The target is the phage head-tail joining protein of Gemmata sp. SH-PL17.

Target sequence: MALDLSGDWALIDDPITISYESRLTENTYSAPAAVSYAQRNDVTKEDLDALSAFISKGLLQKDATVFHVWTAKLNGTVPAIKDRVTYAGEKWTVQIVGIRDRDANGPQRHRLVCSKFQG

Starting minibinder sequence: SREARRALRRAKRLAQELPPAAQEQFEDIRELLLNASSARNLARQLLSIVDLLEAAGIKSEALEIIRRLARRLANAGSPEVFEEVRSLVREVFN

Structure prediction before any mutation:
């Protein structure tokens, strides 16, 4: 059965709005854009292990977070490593871009594992 | 271009040597790369491959060639350049 998951963003509890900047080159970013209907979660132990496997700095749980973002709310942007998220005055760097909720039209949600921005 | 094709193929081979968590991330990037519908998104996923391999400690001239390819897309992302690079990506990563 082919599912259409593109509308599932409307079903989430307690949505947040984040500010999202796309990394365009090594040193440049898009203008910030609001991404509505996002969700924030704590990182899991598995997330921290994955970050430690190829991010050279030891990260504490407080220095990492998860954001879920919906393709339908990204206005054509596809998330990528080193994008930046701002929420509640804190800045985060996207380190892992997971694909979730695939349907016949492709990825409908991304699970972004982020580390606290150091710059 | 033959240089870009060889670099992409080299990166694909190097990705096979990644730890399991990084290989899973590579497969997600590969899907996003193959599905990219704009020069901007294609360039960003190419840079993601470079970032992933460099984070895993891989050093190769291929990564710099891919970085230049991504910059070409970002700076001169004409439809012709986009289709050229998309064709290479599909040839190598499909």
């Amino acid at each position: 059965m082919a599912l259409d998951l593109s509308g599932d963003w409307a079903l989430i509890d307690d949505p947040i709005t984040i500010s999202y900047e796309s990394r365009l080159t090594e040193n440049t970013y898009s203008a910030p854009a609001a991404v509505s209907y996002a969700q924030r979660n704590d990182v899991t132990k598995e997330d921290l292990d994955a970050l430690s496997a190829f991010i050279s700095k030891g990260l504490l749980q407080k220095d990492a977070t998860v954001f879920h973002v919906w393709t339908a709310k990204l206005n054509g942007t596809v998330p990528a490593i080193k994008d930046r998220v701002t929420y509640a005055g804190e800045k985060w760097t996207v380190q892992i871009v997971g694909i979730r909720d695939r349907d016949a039209n492709g990825p409908q949600r991304h699970r972004l594992v982020c580390s606290k921005f150091q710059g | 271009s033959r240089e870009a094709r060889r670099a992409l193929r080299r990166a694909k081979r190097l990705a096979q040597e990644l730890p399991p968590a990084a290989q899973e991330q590579f497969e997600d990037i590969r899907e996003l790369l193959l599905n990219a519908s704009s020069a901007r998104n294609l360039a960003r996923q190419l840079l993601s491959i470079v970032d992933l391999l460099e984070a895993a400690g891989i050093k190769s001239e291929a990564l710099e060639i891919i970085r230049r390819l991504a910059r070409r897309l970002a700076n001169a992302g004409s439809p012709e350049v986009f289709e050229e690079v998309r064709s290479l990506v599909r040839e190598v990563f499909n």

Every structure and outcome here is a computed prediction, and none has been tested by experiment.

## Variant 1: E31F/N41L

E31F/N41L, applied to the starting design, yields a far looser predicted binder. Originally, E31 on the binder's helix 2 lies against target I99 and forms a salt bridge with target R102. N41, on helix 3, hydrogen-bonds to the target backbone at G76 and V78. Neither hydrophobic replacement can make those polar interactions, which may explain the loss. The variant has no reliable docked structure, however, and the two edits cannot be judged separately. The starting design remains the incumbent, the best so far.

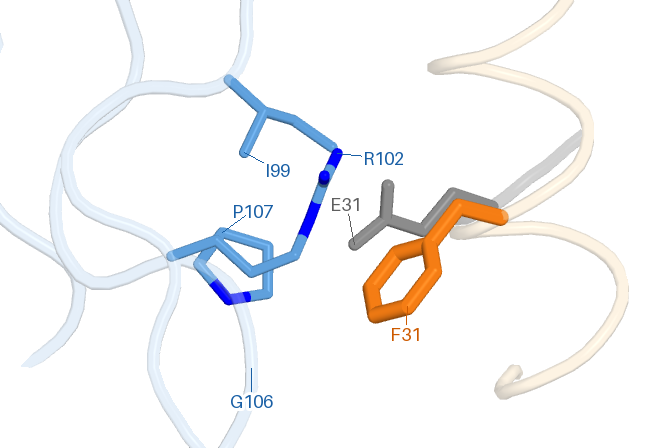
E31F near target I99, R102 and P107, with the old side chain gray, the new one orange and target residues blue. Each close-up shows one of several predicted models, with close polar atoms joined by dashes; the text follows the consensus of the predictions, so the two can differ.

## Variant 2: L47F

Set against the incumbent, the L47F variant has superior predicted binding. The leucine, on binder helix 3, rests against R23 and T25 in a target loop, while the phenylalanine rests against T25 and E26. Even charged side chains have nonpolar stems, and a broad ring probably covers this surface better than leucine does. L47F is carried forward.

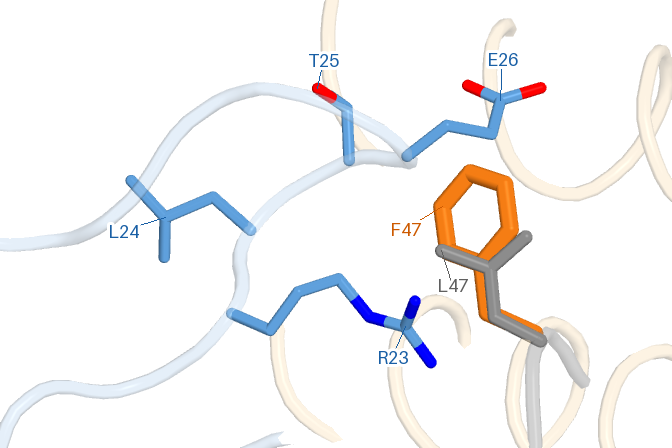
L47F beside target R23, L24, T25 and E26.

## Variant 3: D51S

With D51S in place, the target is predicted to be engaged worse than by the incumbent. D51, a turn further along binder helix 3, forms a salt bridge with target R23. Serine still hydrogen-bonds to R23 and also touches target I81, but a neutral hydroxyl seems a poor substitute for the opposite charge. Elsewhere, binder A55 gains contact with target F54, while binder N41 loses its bond to target V78 and binder F47 leaves target E26. D51 stays.

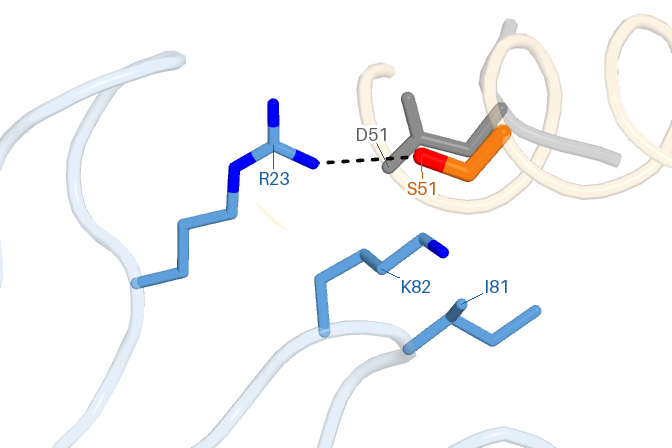
D51S with target R23, I81 and K82.

## Variant 4: R44N

When R44N is modeled, the complex is greatly destabilized. R44, on binder helix 3, does several jobs: it lies against target S22 and A80, hydrogen-bonds to the target backbone at R23 and V78, and pairs with target D83. Asparagine is polar too, but it is short and uncharged, so it probably cannot span these partners. The model cannot place this variant with confidence, and R44 is retained.

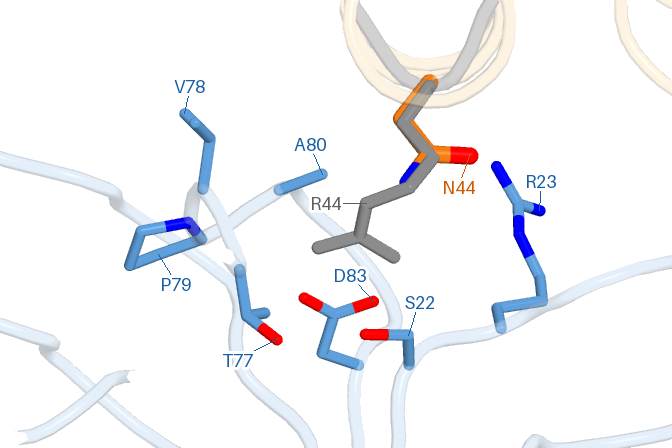
R44N among target S22, R23, V78, A80 and D83.

## Variant 5: Q45E

Consider Q45E, which is predicted to hurt binding badly. Q45, on binder helix 3, hydrogen-bonds to the backbone of target P79. A proline backbone offers only a carbonyl oxygen, so its partner must be a donor. Glutamate has nearly the shape of glutamine, but it lacks the donating amide and would bring a negative charge toward that oxygen. This explanation is an inference, since no dependable complex emerges. The incumbent stands.

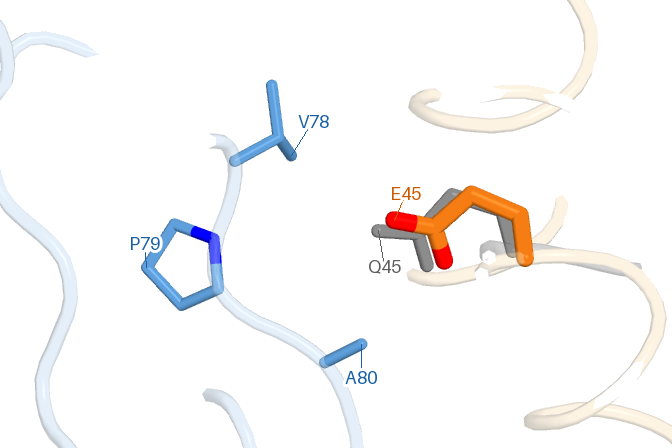
Q45E next to target V78, P79 and A80.

## Variant 6: E31M

Following E31M, the target is expected to be bound worse than by the incumbent. Methionine keeps the glutamate's packing against target I99 and R102, but cannot form its salt bridge. Binder D28, a turn away on helix 2, loses its own salt bridge with R102 as well. Filling the space is apparently not enough here, a reading consistent with the earlier variant containing E31F. E31 is kept.

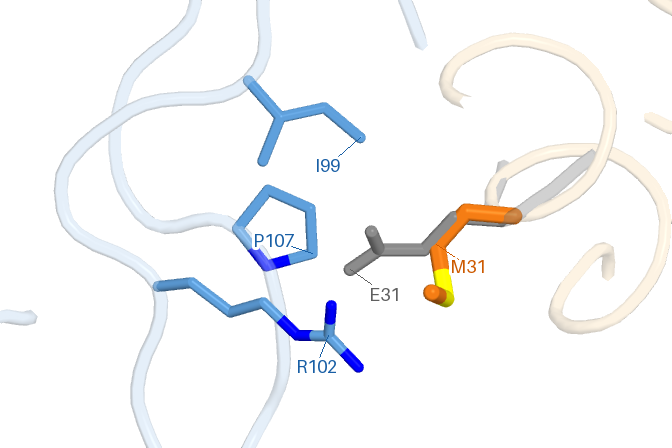
E31M with target I99, R102 and P107.

## Variant 7: F47H

F47H yields a looser predicted binder than the incumbent. Where phenylalanine lies against target T25 and E26, histidine only grazes target R23. Other contacts go too: binder R40 leaves target L24, and binder Q25 loses its packing on target I81 and its hydrogen bond to the target V97 backbone. Histidine is aromatic but smaller and more polar, which suggests that the size and hydrophobicity of the ring matter. F47 stays.

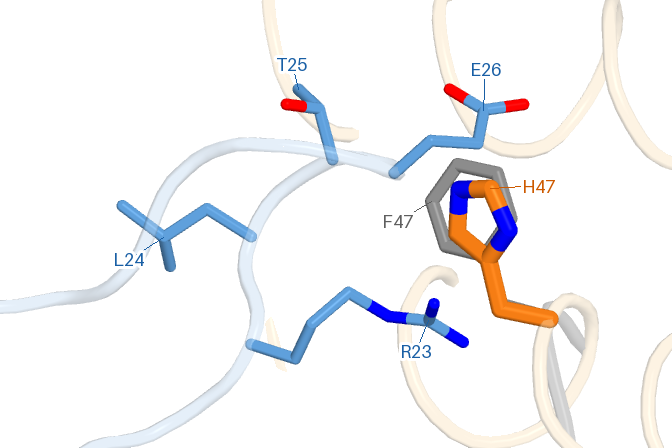
F47H alongside the target loop from R23 to E26.

## Variant 8: A21P/L88I

Compared with the incumbent, the A21P/L88I variant is superior in predicted binding. A21, near the start of binder helix 2, only brushes target A53 and F54, whereas proline settles against A50 and F54 in that target helix. Proline adds nonpolar surface and is often tolerated in a helix's first turn. Position 88, on binder helix 5, makes no lasting target contact as either residue. The visible change is therefore at position 21, but an indirect effect of L88I cannot be excluded. Both edits are carried forward.

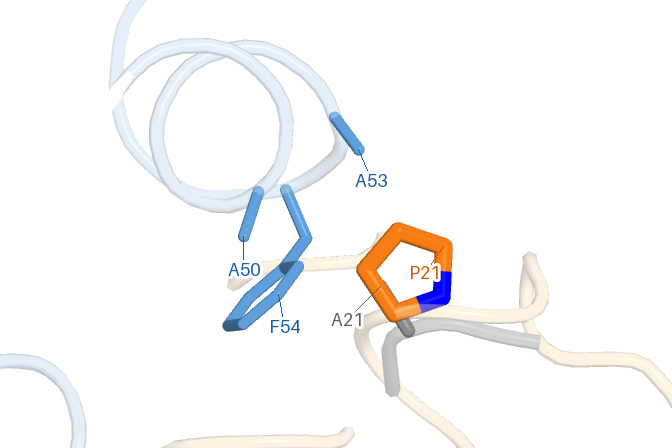
A21P facing target A50, A53 and F54.

## Variant 9: N75E

With N75E in place, the target is predicted to be engaged about as well as by the incumbent. N75, on binder helix 4, only skims target T25, and glutamate has no persistent contact with the target. Binder R71 stops packing against target E26, at no evident net cost. Position 75 seems peripheral enough to accept an added charge. The edit is not adopted.

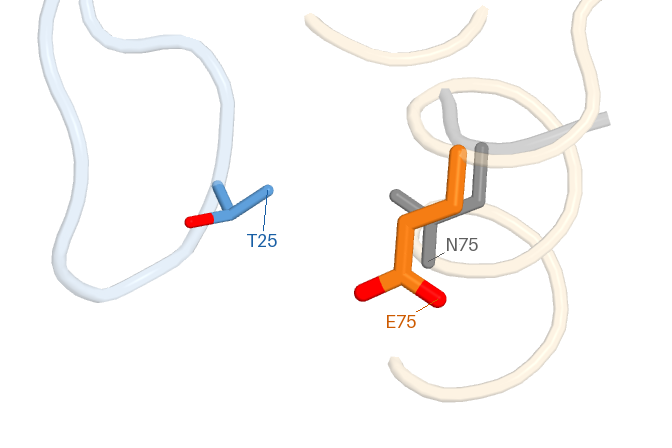
N75E near target T25.

## Variant 10: F47L/L52F

When F47L/L52F is modeled, the complex is strongly destabilized. Both edits lie on binder helix 3. Leucine at 47 keeps contact with target R23 and T25 but gives up E26, while position 52 meets target F54 as either residue.

Contacts shift along binder helix 2: D28 gains contacts with target G98 and I99, and L32 with target V97, but P21 leaves target A50 and Q25 lets go of target I81 and V97. Undoing L47F probably costs something, and the bulkier F52 may displace the neighboring helix, though L52F is never tested alone. Neither edit is kept.

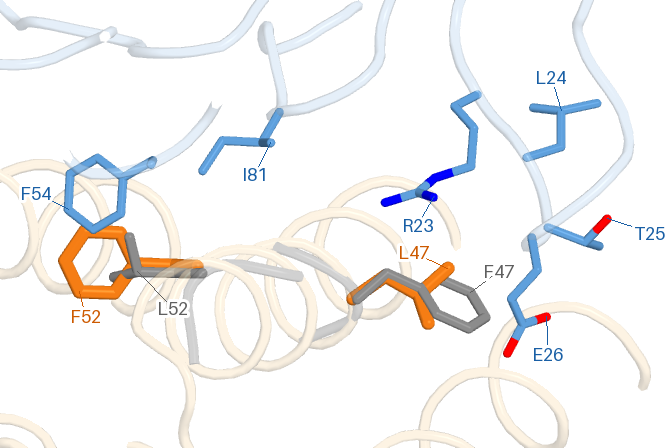
F47L/L52F with target R23, T25, E26, F54 and I81.

## Variant 11: R44S

Take R44S, which is predicted to weaken binding greatly. Serine makes only glancing contact with target R23 and A80. The arginine's backbone hydrogen bonds and its salt bridge to target D83 are gone. Binder R67 gains a salt bridge with target E26 as binder R71 stops packing there, but this does not compensate. Together with R44N, the result suggests that position 44 needs arginine's reach and charged, hydrogen-donating tip. R44 remains.

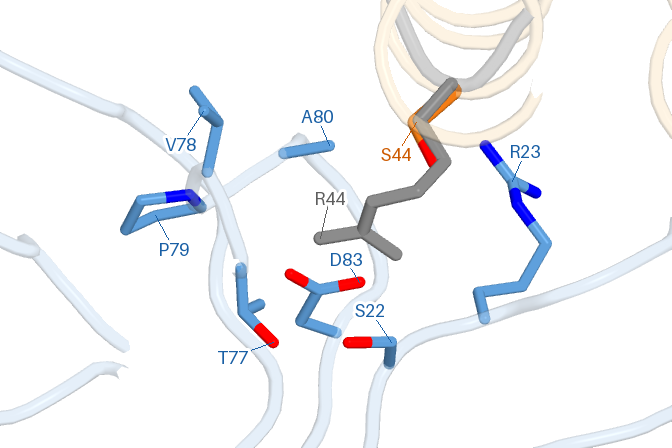
R44S amid target S22, R23, V78, A80 and D83.

## Variant 12: A74I

Following A74I, the target is expected to be held less well than by the incumbent. Position 74, on binder helix 4, hardly meets target L24 and T25 as either alanine or isoleucine, so the added bulk makes no useful new contact. Binder R71 stops packing against target E26, but that also happens with N75E, where predicted binding holds steady. The contacts do not explain this decline. A74 stays.

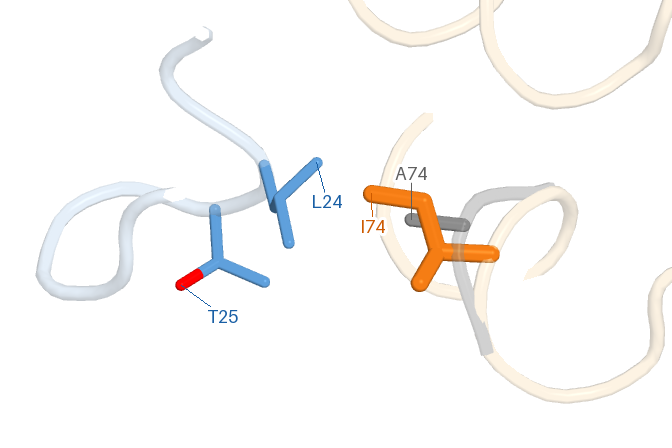
A74I near target L24 and T25.

## Variant 13: F47E

F47E, applied to the incumbent, yields a much looser predicted binder. Phenylalanine covers target R23, T25 and E26, while glutamate keeps no stable contact despite the nearby positive charge of R23. Binder Q25 and N41 lose their hydrogen bonds to the backbone of target V97 and V78, respectively, and binder R67 stops packing on target E26. Loss of the nonpolar ring fits the leucine and histidine results, and repulsion from E26 may add to the penalty. F47 is retained.

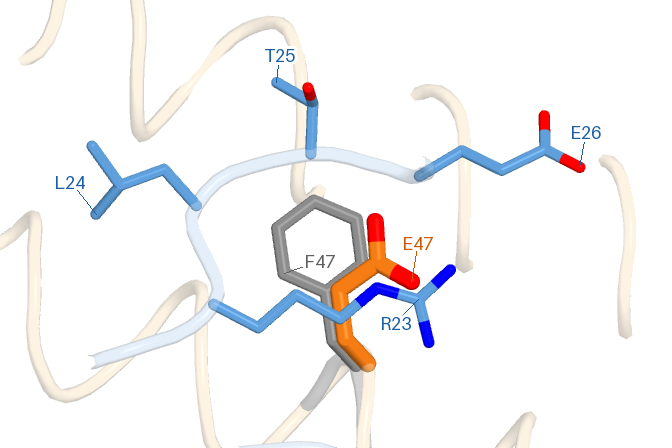
F47E beside target R23, L24, T25 and E26.

## Variant 14: Q25N

Set against the incumbent, the Q25N variant shows superior predicted binding. Glutamine, on binder helix 2, touches target I81 and I96 and hydrogen-bonds to the backbone of target V97. Asparagine gives up I81 but keeps I96, and bonds to the backbone of both Q95 and V97.

The shorter amide may let the helix sit closer. In keeping with that, binder P19 now meets target A53, binder I29 meets target I81, and binder D28 hydrogen-bonds to the target I99 backbone. Binder N41 loses its bond to target V78, which is evidently affordable here. Q25N is carried forward.

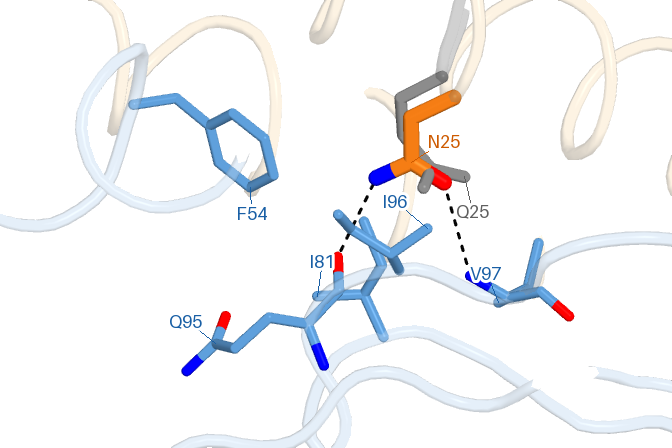
Q25N with target I81, Q95, I96 and V97.

## Variant 15: A22Q/S48T

With A22Q/S48T in place, the target is predicted to be engaged far worse than by the incumbent. A22, on binder helix 2, sits against target F54. S48, on helix 3, touches target I81 and hydrogen-bonds to its backbone. Threonine preserves the hydroxyl but adds a methyl group, and glutamine is much larger and more polar than alanine. Either could crowd a close fit, but the variant gives no trustworthy structure and neither edit is isolated. Both are dropped.

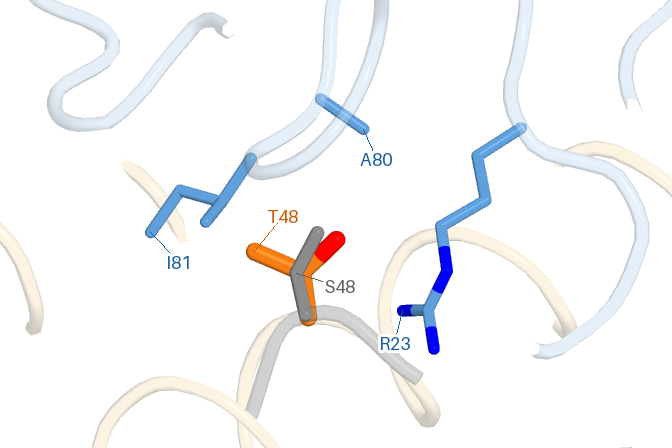
S48T next to target R23, A80 and I81.

## Variant 16: D28E/S48R

When D28E/S48R is modeled, the complex is severely destabilized. Binder D28 lies against target I99, bonds to its backbone and pairs with target R102. Glutamate keeps the charge but extends it by a carbon, which could spoil that geometry. At binder position 48, a long, positive arginine replaces the small serine that bonds to target I81. The binder's placement is too uncertain to read new contacts. Both variants that enlarge S48 fare very poorly, hinting at limited room, though each carries another edit. The incumbent is unchanged.

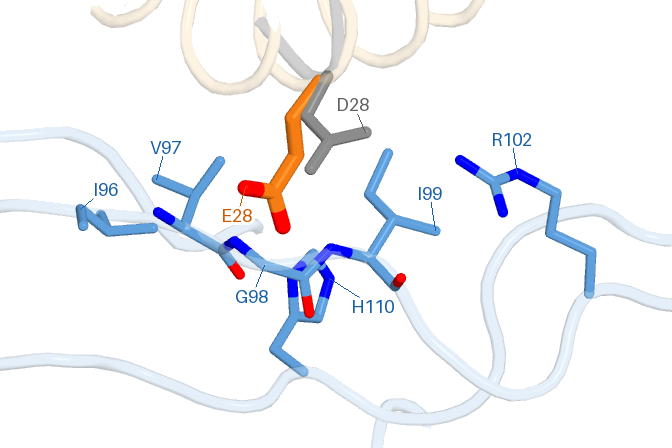
D28E near target I99, R102 and H110, with the variant laid onto the earlier design's pose.

## Variant 17: L32F

Now consider L32F, which is predicted to hurt binding greatly. L32, on binder helix 2, nestles among target V78, V97, I99 and H110, and phenylalanine touches the same residues. The losses are next door: binder D28 gives up its bond to the target I99 backbone and its salt bridge with target R102, and binder E31 stops packing against R102. The larger ring probably props this part of the helix away from its polar partners. L32 is kept.

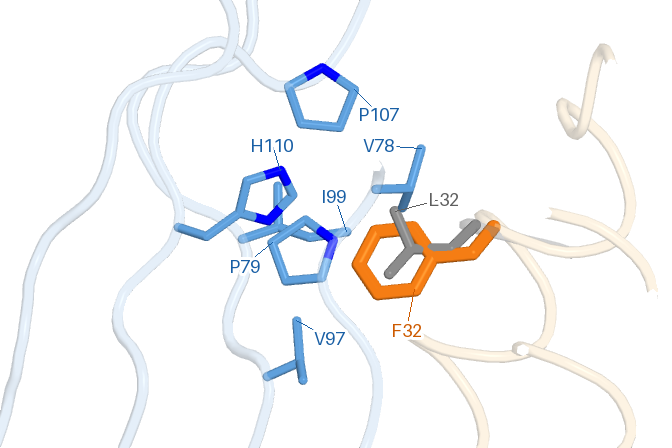
L32F among target V78, V97, I99 and H110.

## The final design

The best design overall is variant 14, which carries A21P/Q25N/L47F/L88I. Its interface is modeled with confidence, and its predicted binding is far better than that of the starting design.

Final sequence: SREARRALRRAKRLAQELPPPAQENFEDIRELLLNASSARNLARQLFSIVDLLEAAGIKSEALEIIRRLARRLANAGSPEVFEEVRSIVREVFN

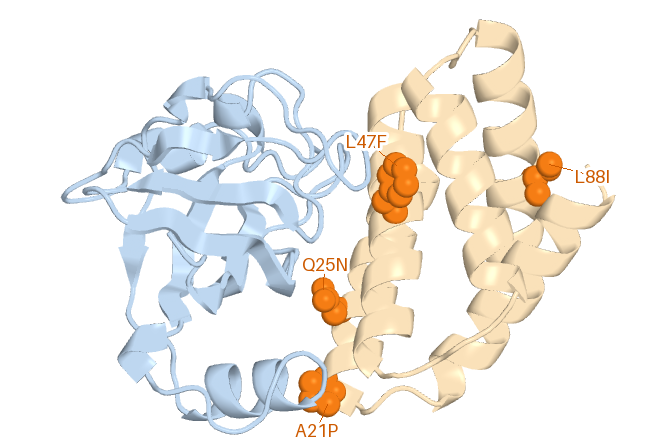
The final complex, with the target pale blue, the binder pale orange and side chains that differ from the start shown as orange spheres.

## What this target wants

The predictions favor an interface carried mainly by binder helices 2 and 3. On helix 3, they favor arginine at 44 to reach target D83 and the nearby backbone, and a hydrogen-bond donor such as glutamine at 45 for target P79. They also favor a large hydrophobic ring at 47 against the target's R23 to E26 loop, and an acid at 51 for target R23.

On helix 2, they favor a short amide at 25 for the target backbone at Q95 and V97, acids at 28 and 31 for target R102, and leucine rather than phenylalanine at 32. Less certain, because they are only changed alongside other positions, are the binder's P21, A22 and L52 against the target helix, S48 against target I81, N41 against target V78, and the exact length of D28.

The predictions argue against removing the charges at binder positions 31, 44 and 51, placing an acid at 45 or 47, and adding bulk at 32, 74 or probably 48. Touching the same target residues is not enough if an edit disrupts the hydrogen bonds and salt bridges around it.